# Mutating a nanobody against a Halobellus helix-hairpin-helix protein

The target is a helix-hairpin-helix domain-containing protein from Halobellus.

Target sequence: MTDAESDPAEQEIEGISGLGPTYNDRLAAAGIDTLGSLADSDPTDIAAAANVTENKAQDWIDRANELVREQRSTT

Starting nanobody, numbered sequentially along the chain: QVQLQESGGGLVQAGGSLRLSCAVSGIPASRAITYWYRQAPGKQRELVAIINSYSSTRYADSAKGRFTISRDNTKNTVYLQMDNLKPEDTAVYYCNAFARLRDYWGQGTQVTVSS

Structure prediction before any mutation:
Amino acid sequence: MTDAESDPAEQEIEGISGLGPTYNDRLAAAGIDTLGSLADSDPTDIAAAANVTENKAQDWIDRANELVREQRSTT
Amino acid sequence: QVQLQESGGGLVQAGGSLRLSCAVSGIPASRAITYWYRQAPGKQRELVAIINSYSSTRYADSAKGRFTISRDNTKNTVYLQMDNLKPEDTAVYYCNAFARLRDYWGQGTQVTVSS
Repeated sequence: MTDAESDPAEQEIEGISGLGPTYNDRLAAAGIDTLGSLADSDPTDIAAAANVTENKAQDWIDRANELVREQRSTT
Repeated sequence: QVQLQESGGGLVQAGGSLRLSCAVSGIPASRAITYWYRQAPGKQRELVAIINSYSSTRYADSAKGRFTISRDNTKNTVYLQMDNLKPEDTAVYYCNAFARLRDYWGQGTQVTVSS
């Protein structure tokens, strides 16, 4: 558990659609294990780490950013 | 440092058109989710349009069919084309980018639609 529980950027990436256990494990091995770390990543790096297309990687990055924005303070 | 600068506002007759520009610096606009908002005097700021990093778009009901959001990645600029403008479209229009866990806002550009 992180010490930033109220910051959605510190949440695990398991809530992202299409990002199942295998991809989660690959990204975690590359140090990408929170919404914040995924949101702040280069899609080329994510594509390489998870062995997916850059389009899929960018979709995950967009979803991570959206989730953080939605949870931080939006009405 | 990420900065957004709106331009293209002005005075226009009802039924007319304007194109707003949001020049993005400090990051590629293709790495951000970009929003257009507007705020009329005495009203809450409201969402108008969204473009994501894939150029997928969404619009508020008030904008559908009249406004088009787009991005030119070579100019690092997001646009809002506004057609068939009505007096109720009068507002300050703001671009907002969300990227790398941060919101960035422009200073706004005034659009005034006269009847």

All structures here are computer models, and all binding effects are predicted from them rather than measured.

## L101→E/R102→Y

Swap in L101→E/R102→Y and the nanobody ends up a weaker predicted binder than the starting design, which remains the incumbent. Binder L101 rests against target G36, A39 and V68, while binder R102 makes no lasting contact. The candidate cannot be placed reliably, but a charged glutamate probably suits that nonpolar patch poorly.

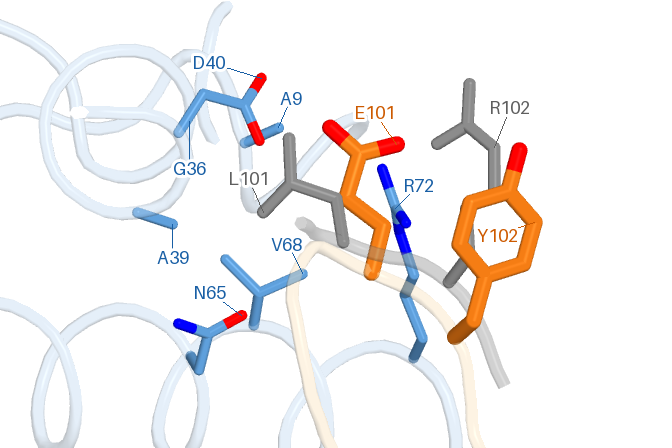
L101→E/R102→Y near target G36, A39 and V68, with old side chains gray, new ones orange and target residues blue. Here and below, any dashes link polar atoms that lie close in one sampled model; the text goes by what most predictions agree on, which may be fewer bonds.

## Y54→K/F98→L

Benchmarked against the incumbent, Y54→K/F98→L ranks higher for predicted binding. In CDR2, tyrosine's packing against target N55 and D59 gives way to a lysine salt bridge with D59. In CDR3, leucine keeps phenylalanine's contacts with target N65 and R69. Binder D103 now packs against R69, while binder Y35 loses its hydrogen bond to it. Either mutation could be responsible, and both carry forward.

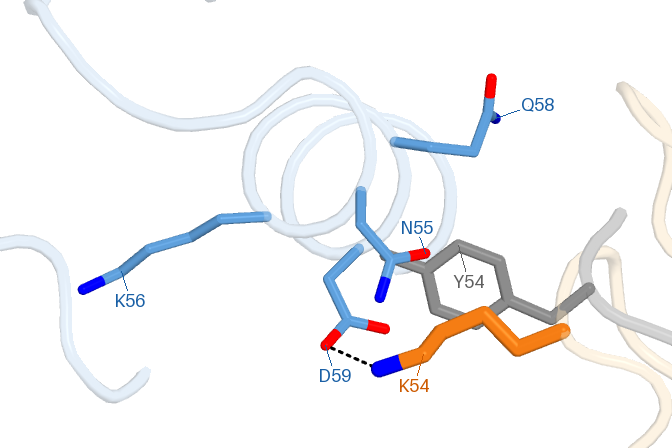
Y54→K beside target N55, Q58 and D59.

## L101→R

L101→R weakens predicted affinity for the target. Arginine gains a salt bridge with target D40 but gives up leucine's contact with target V68, suggesting that the charge pair does not repay the lost hydrophobic packing.

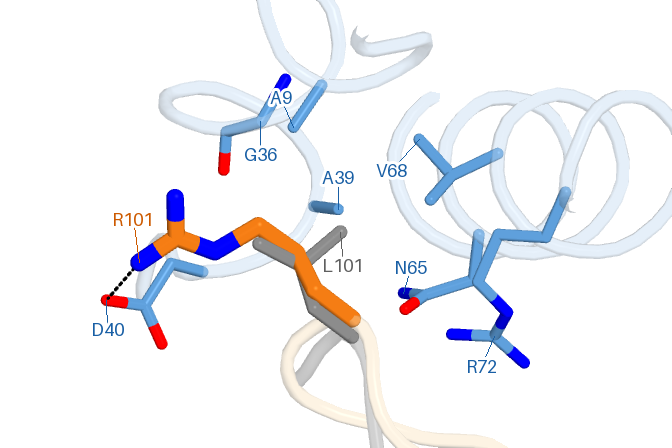
L101→R among target G36, A39, D40 and V68.

## R31→S/L98→V

The R31→S/L98→V mutant is expected to bind less tightly than the incumbent. In CDR1, serine loses arginine's salt bridge to target D42 and its contact with P43, and only grazes Q58. Valine still meets target N65 and R69, but binder D103 stops packing against R69. The cost could come from either site.

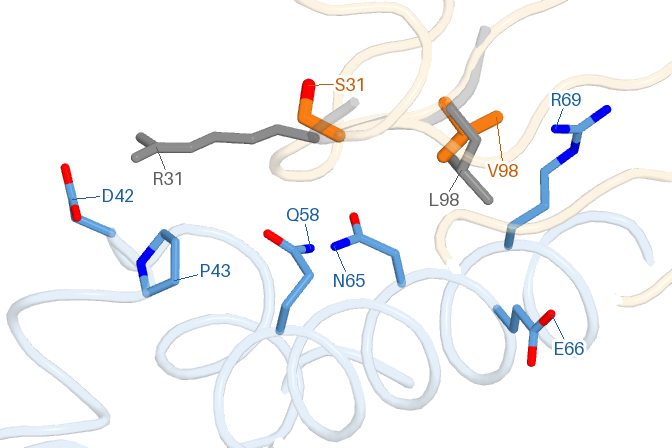
R31→S/L98→V with target D42, P43, N65 and R69.

## N52→Y

For this binder, N52→Y greatly helps predicted binding. The CDR2 asparagine hardly reaches target D62, whereas tyrosine lies against target E66 and hydrogen-bonds to it. The longer side chain seems to span a gap, with a ring for packing and a hydroxyl for the carboxylate. Y52 joins K54 and L98 in the incumbent.

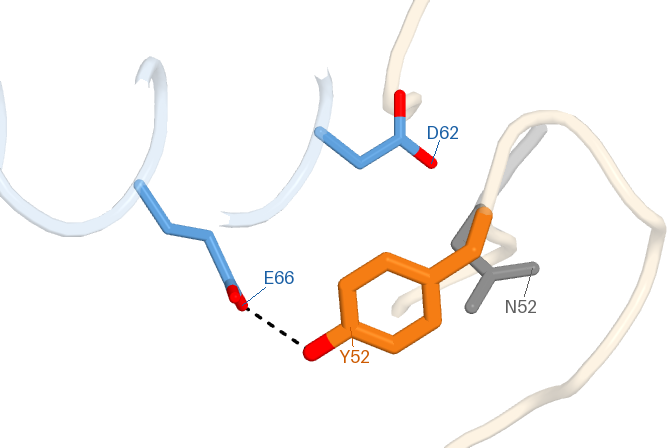
N52→Y beside target D62 and E66.

## I33→V/A99→P

Swap in I33→V/A99→P and predicted binding ends up far weaker. Binder I33 spans target D62 and E66, but the shorter valine reaches only D62. Proline, like alanine, just brushes target N65, though its rigid backbone may distort CDR3, where D103 loses its packing against target R69.

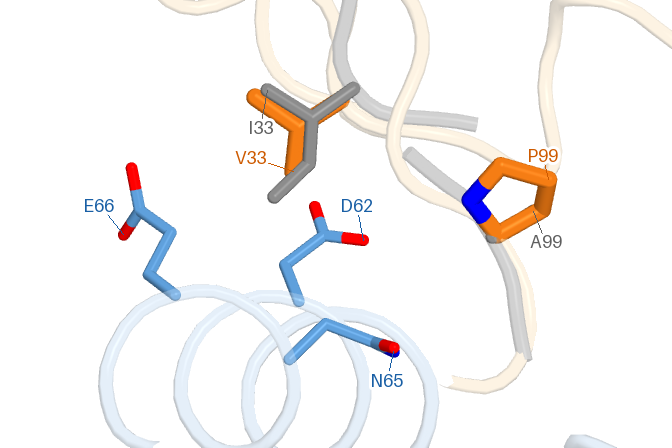
I33→V/A99→P with target D62, N65 and E66.

## N96→Y/L98→H

Against the incumbent, N96→Y/L98→H ranks far lower for predicted binding. Tyrosine keeps asparagine's hydrogen bond to target R69 and adds packing, while histidine adds a hydrogen bond to the backbone of target N65. However, binder D103 loses its salt bridge and packing with R69, and binder I33 loses target E66. The larger rings may displace better contacts than they make.

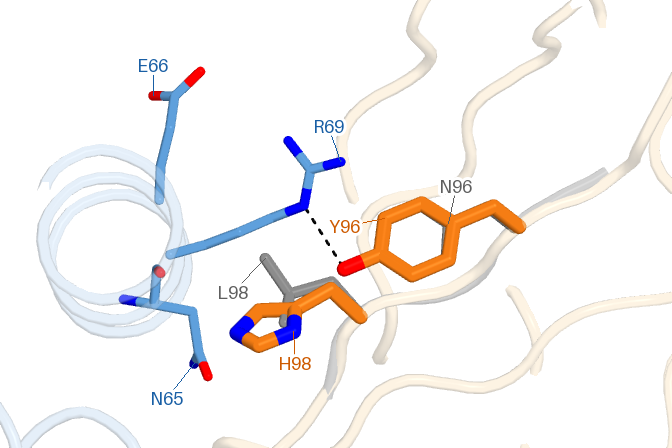
N96→Y/L98→H beside target N65, E66 and R69.

## S53→H

S53→H lowers modelled affinity. The CDR2 serine hydrogen-bonds to target Q58 and D62, and its backbone also bonds to D62. Histidine bonds to target N55 and D59 instead. A small hydroxyl side chain apparently fits here better than a ring.

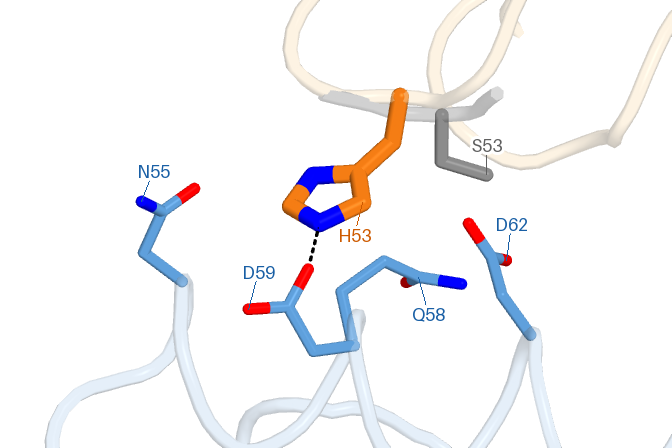
S53→H among target N55, Q58, D59 and D62.

## Y52→L/N96→G

The Y52→L/N96→G mutant is expected to bind far less tightly than the incumbent. Leucine cannot make tyrosine's hydrogen bond and only skims target D62 and E66. Glycine drops the hydrogen bond to target R69, as does binder Y37. New links from binder Y35 to R69 and binder R58 to E66 do not appear to compensate.

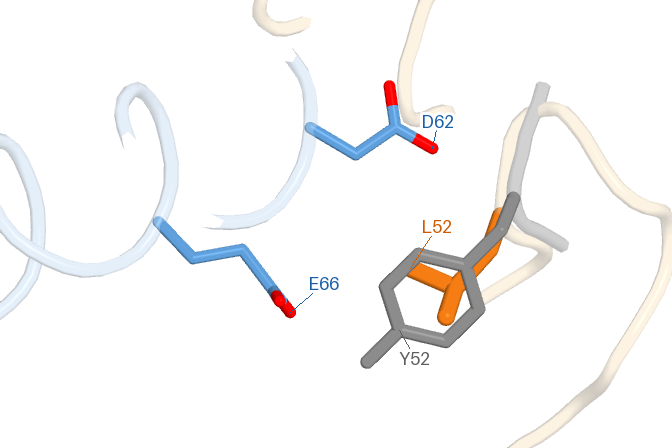
Y52→L beside target D62 and E66.

## I33→Y/R100→T

For this binder, I33→Y/R100→T severely hinders predicted binding. The candidate has no dependable modelled placement, so only the old contacts offer clues. Threonine cannot reproduce the salt bridge from binder R100 to target D40, and tyrosine may be too bulky for isoleucine's place against target D62 and E66.

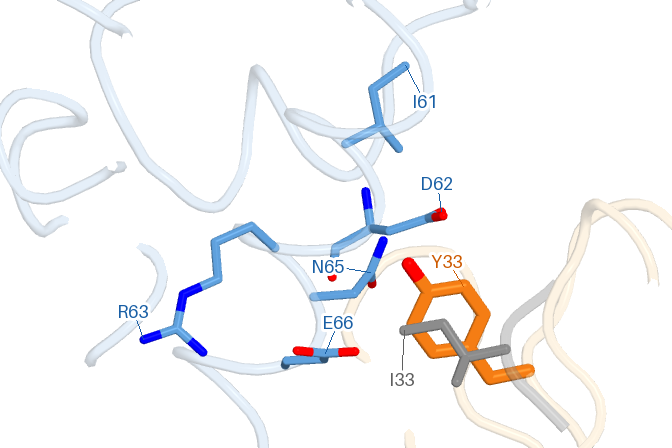
I33→Y near target D62, N65 and E66.

## L98→F

Swap in L98→F, restoring the starting residue, and predicted binding ends up far weaker. Both side chains touch target N65 and R69, but with phenylalanine, binder D103 no longer packs against R69. The valine and histidine candidates lose that contact too, so leucine's particular shape may let its neighbours settle together.

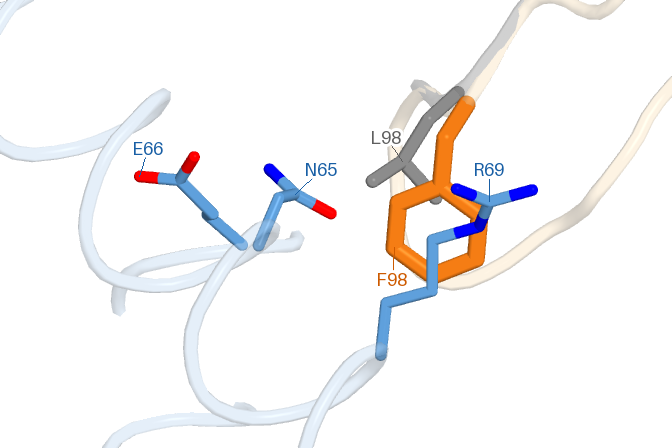
L98→F beside target N65, E66 and R69.

## I33→Y/K54→E

Compared with the incumbent, I33→Y/K54→E ranks far lower for computed binding, and its position on the target is uncertain. Glutamate would probably repel target D59, lysine's salt-bridge partner. Yet both candidates carrying Y33 fare badly, so crowding near target D62 and E66 is also plausible.

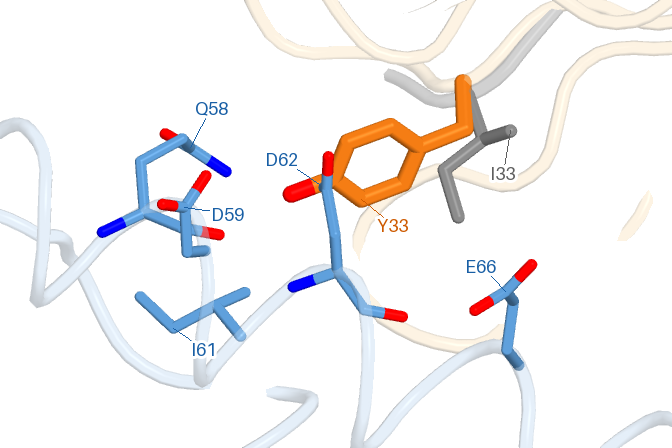
I33→Y, with the variant overlaid on the earlier design's pose, near target D59, D62 and E66.

## K54→Y/L101→A

K54→Y/L101→A weakens predicted affinity. Tyrosine trades the salt bridge with target D59 for a hydrogen bond. Alanine still bonds through its backbone but loses leucine's packing against target G36, A39 and V68. Binder R100 also loses its salt bridge to target D40, and binder D103 its packing against target R69, so no single cause stands out.

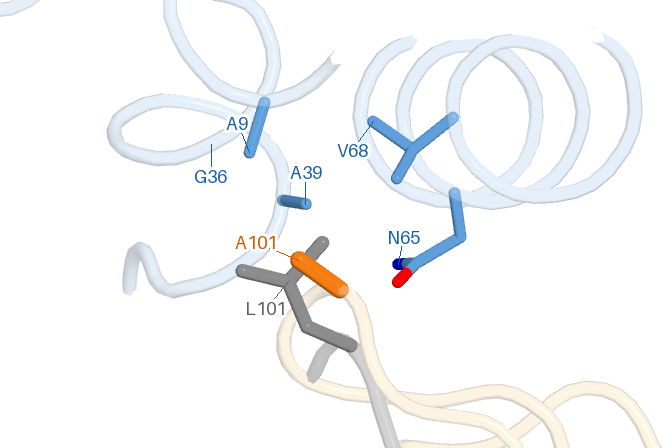
L101→A near target G36, A39 and V68.

## R31→H

The R31→H mutant is expected to bind much as the incumbent does. Histidine keeps the contact with target P43, while the salt bridge to target D42 disappears, along with the hydrogen bond from binder S53 to target Q58. Those links seem dispensable here. The incumbent keeps R31.

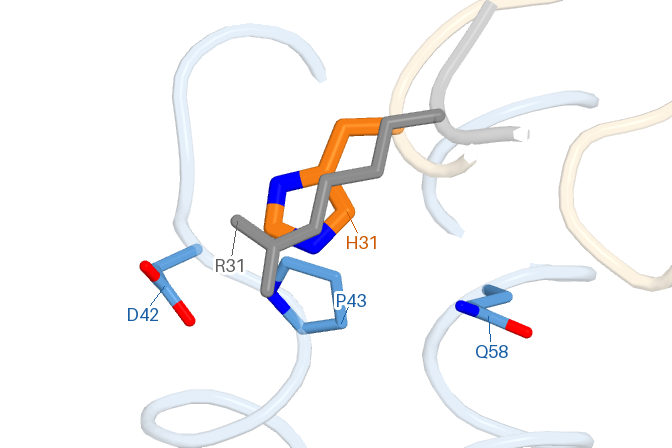
R31→H beside target D42, P43 and Q58.

## S30→N/A99→F

For this binder, S30→N/A99→F helps predicted binding. Binder position 30 has no stable target contact before or after, position 99 still only brushes target N65, and binder R100 loses its backbone hydrogen bond to N65. The contacts do not explain the gain. Both mutations carry forward.

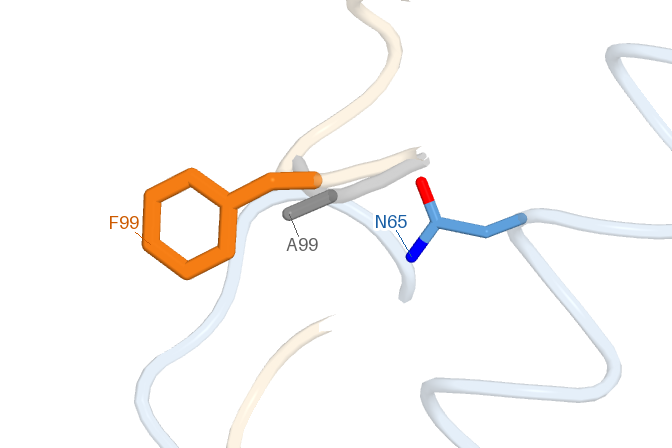
A99→F beside target N65.

## Y52→A/L101→R

Swap in Y52→A/L101→R and the nanobody ends up a weaker predicted binder. Alanine gives up tyrosine's hold on target E66, which pairs with binder R58 instead. Arginine retains leucine's packing this time and forms a salt bridge with target D40, but binder R100 loses its own. The neighbouring arginines may compete for that carboxylate.

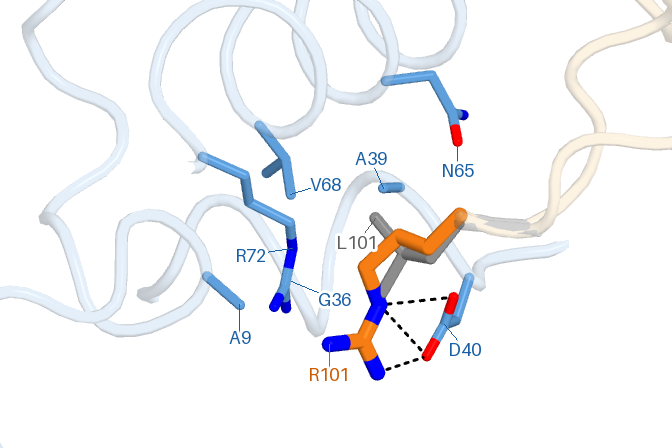
L101→R among target A9, G36, A39, D40 and V68.

## Y54→K/F98→L/N52→Y/S30→N/A99→F

The best design overall combines these mutations. It ranks far above the start for predicted binding, and its interface is modelled with confidence.

Final sequence: QVQLQESGGGLVQAGGSLRLSCAVSGIPANRAITYWYRQAPGKQRELVAIIYSKSSTRYADSAKGRFTISRDNTKNTVYLQMDNLKPEDTAVYYCNALFRLRDYWGQGTQVTVSS

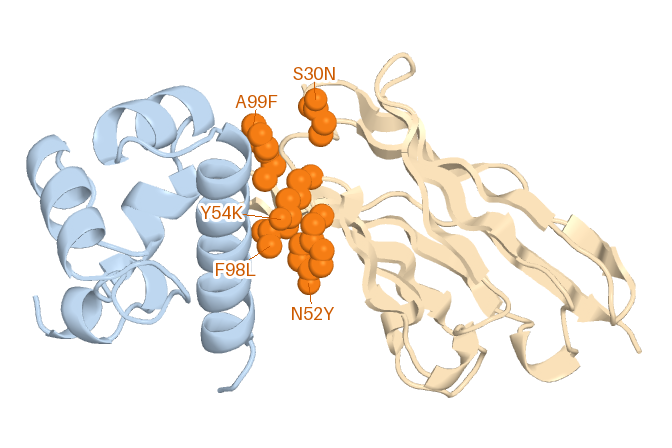
The whole final complex, with the target pale blue, the binder pale orange and side chains that differ from the start as orange spheres.

## What this target wants from a binder

Along the target's acidic helical face of D59, D62 and E66, the predictions favor a tyrosine at binder position 52 that both packs and hydrogen-bonds, and a small serine at 53. Isoleucine at 33 and a positive lysine at 54 also appear suitable, though neither is tested alone.

Around target R69, they favor leucine at binder position 98, with hydrogen bonds from binder Y37 and N96 and a closely packed salt bridge from binder D103. Binder R100 supplies a positive partner for target D40, leaving a hydrophobic leucine at 101 to cover target G36, A39 and V68. Binder position 31 tolerates histidine, and N30 with F99 is favored as a pair for unclear reasons.

The predictions argue against charge at binder position 101 and rings at 53 or 98 and, less certainly, against bulk at 33, an acid at 54 or proline at 99. They also tend to disfavor new contacts that come at the expense of existing ones.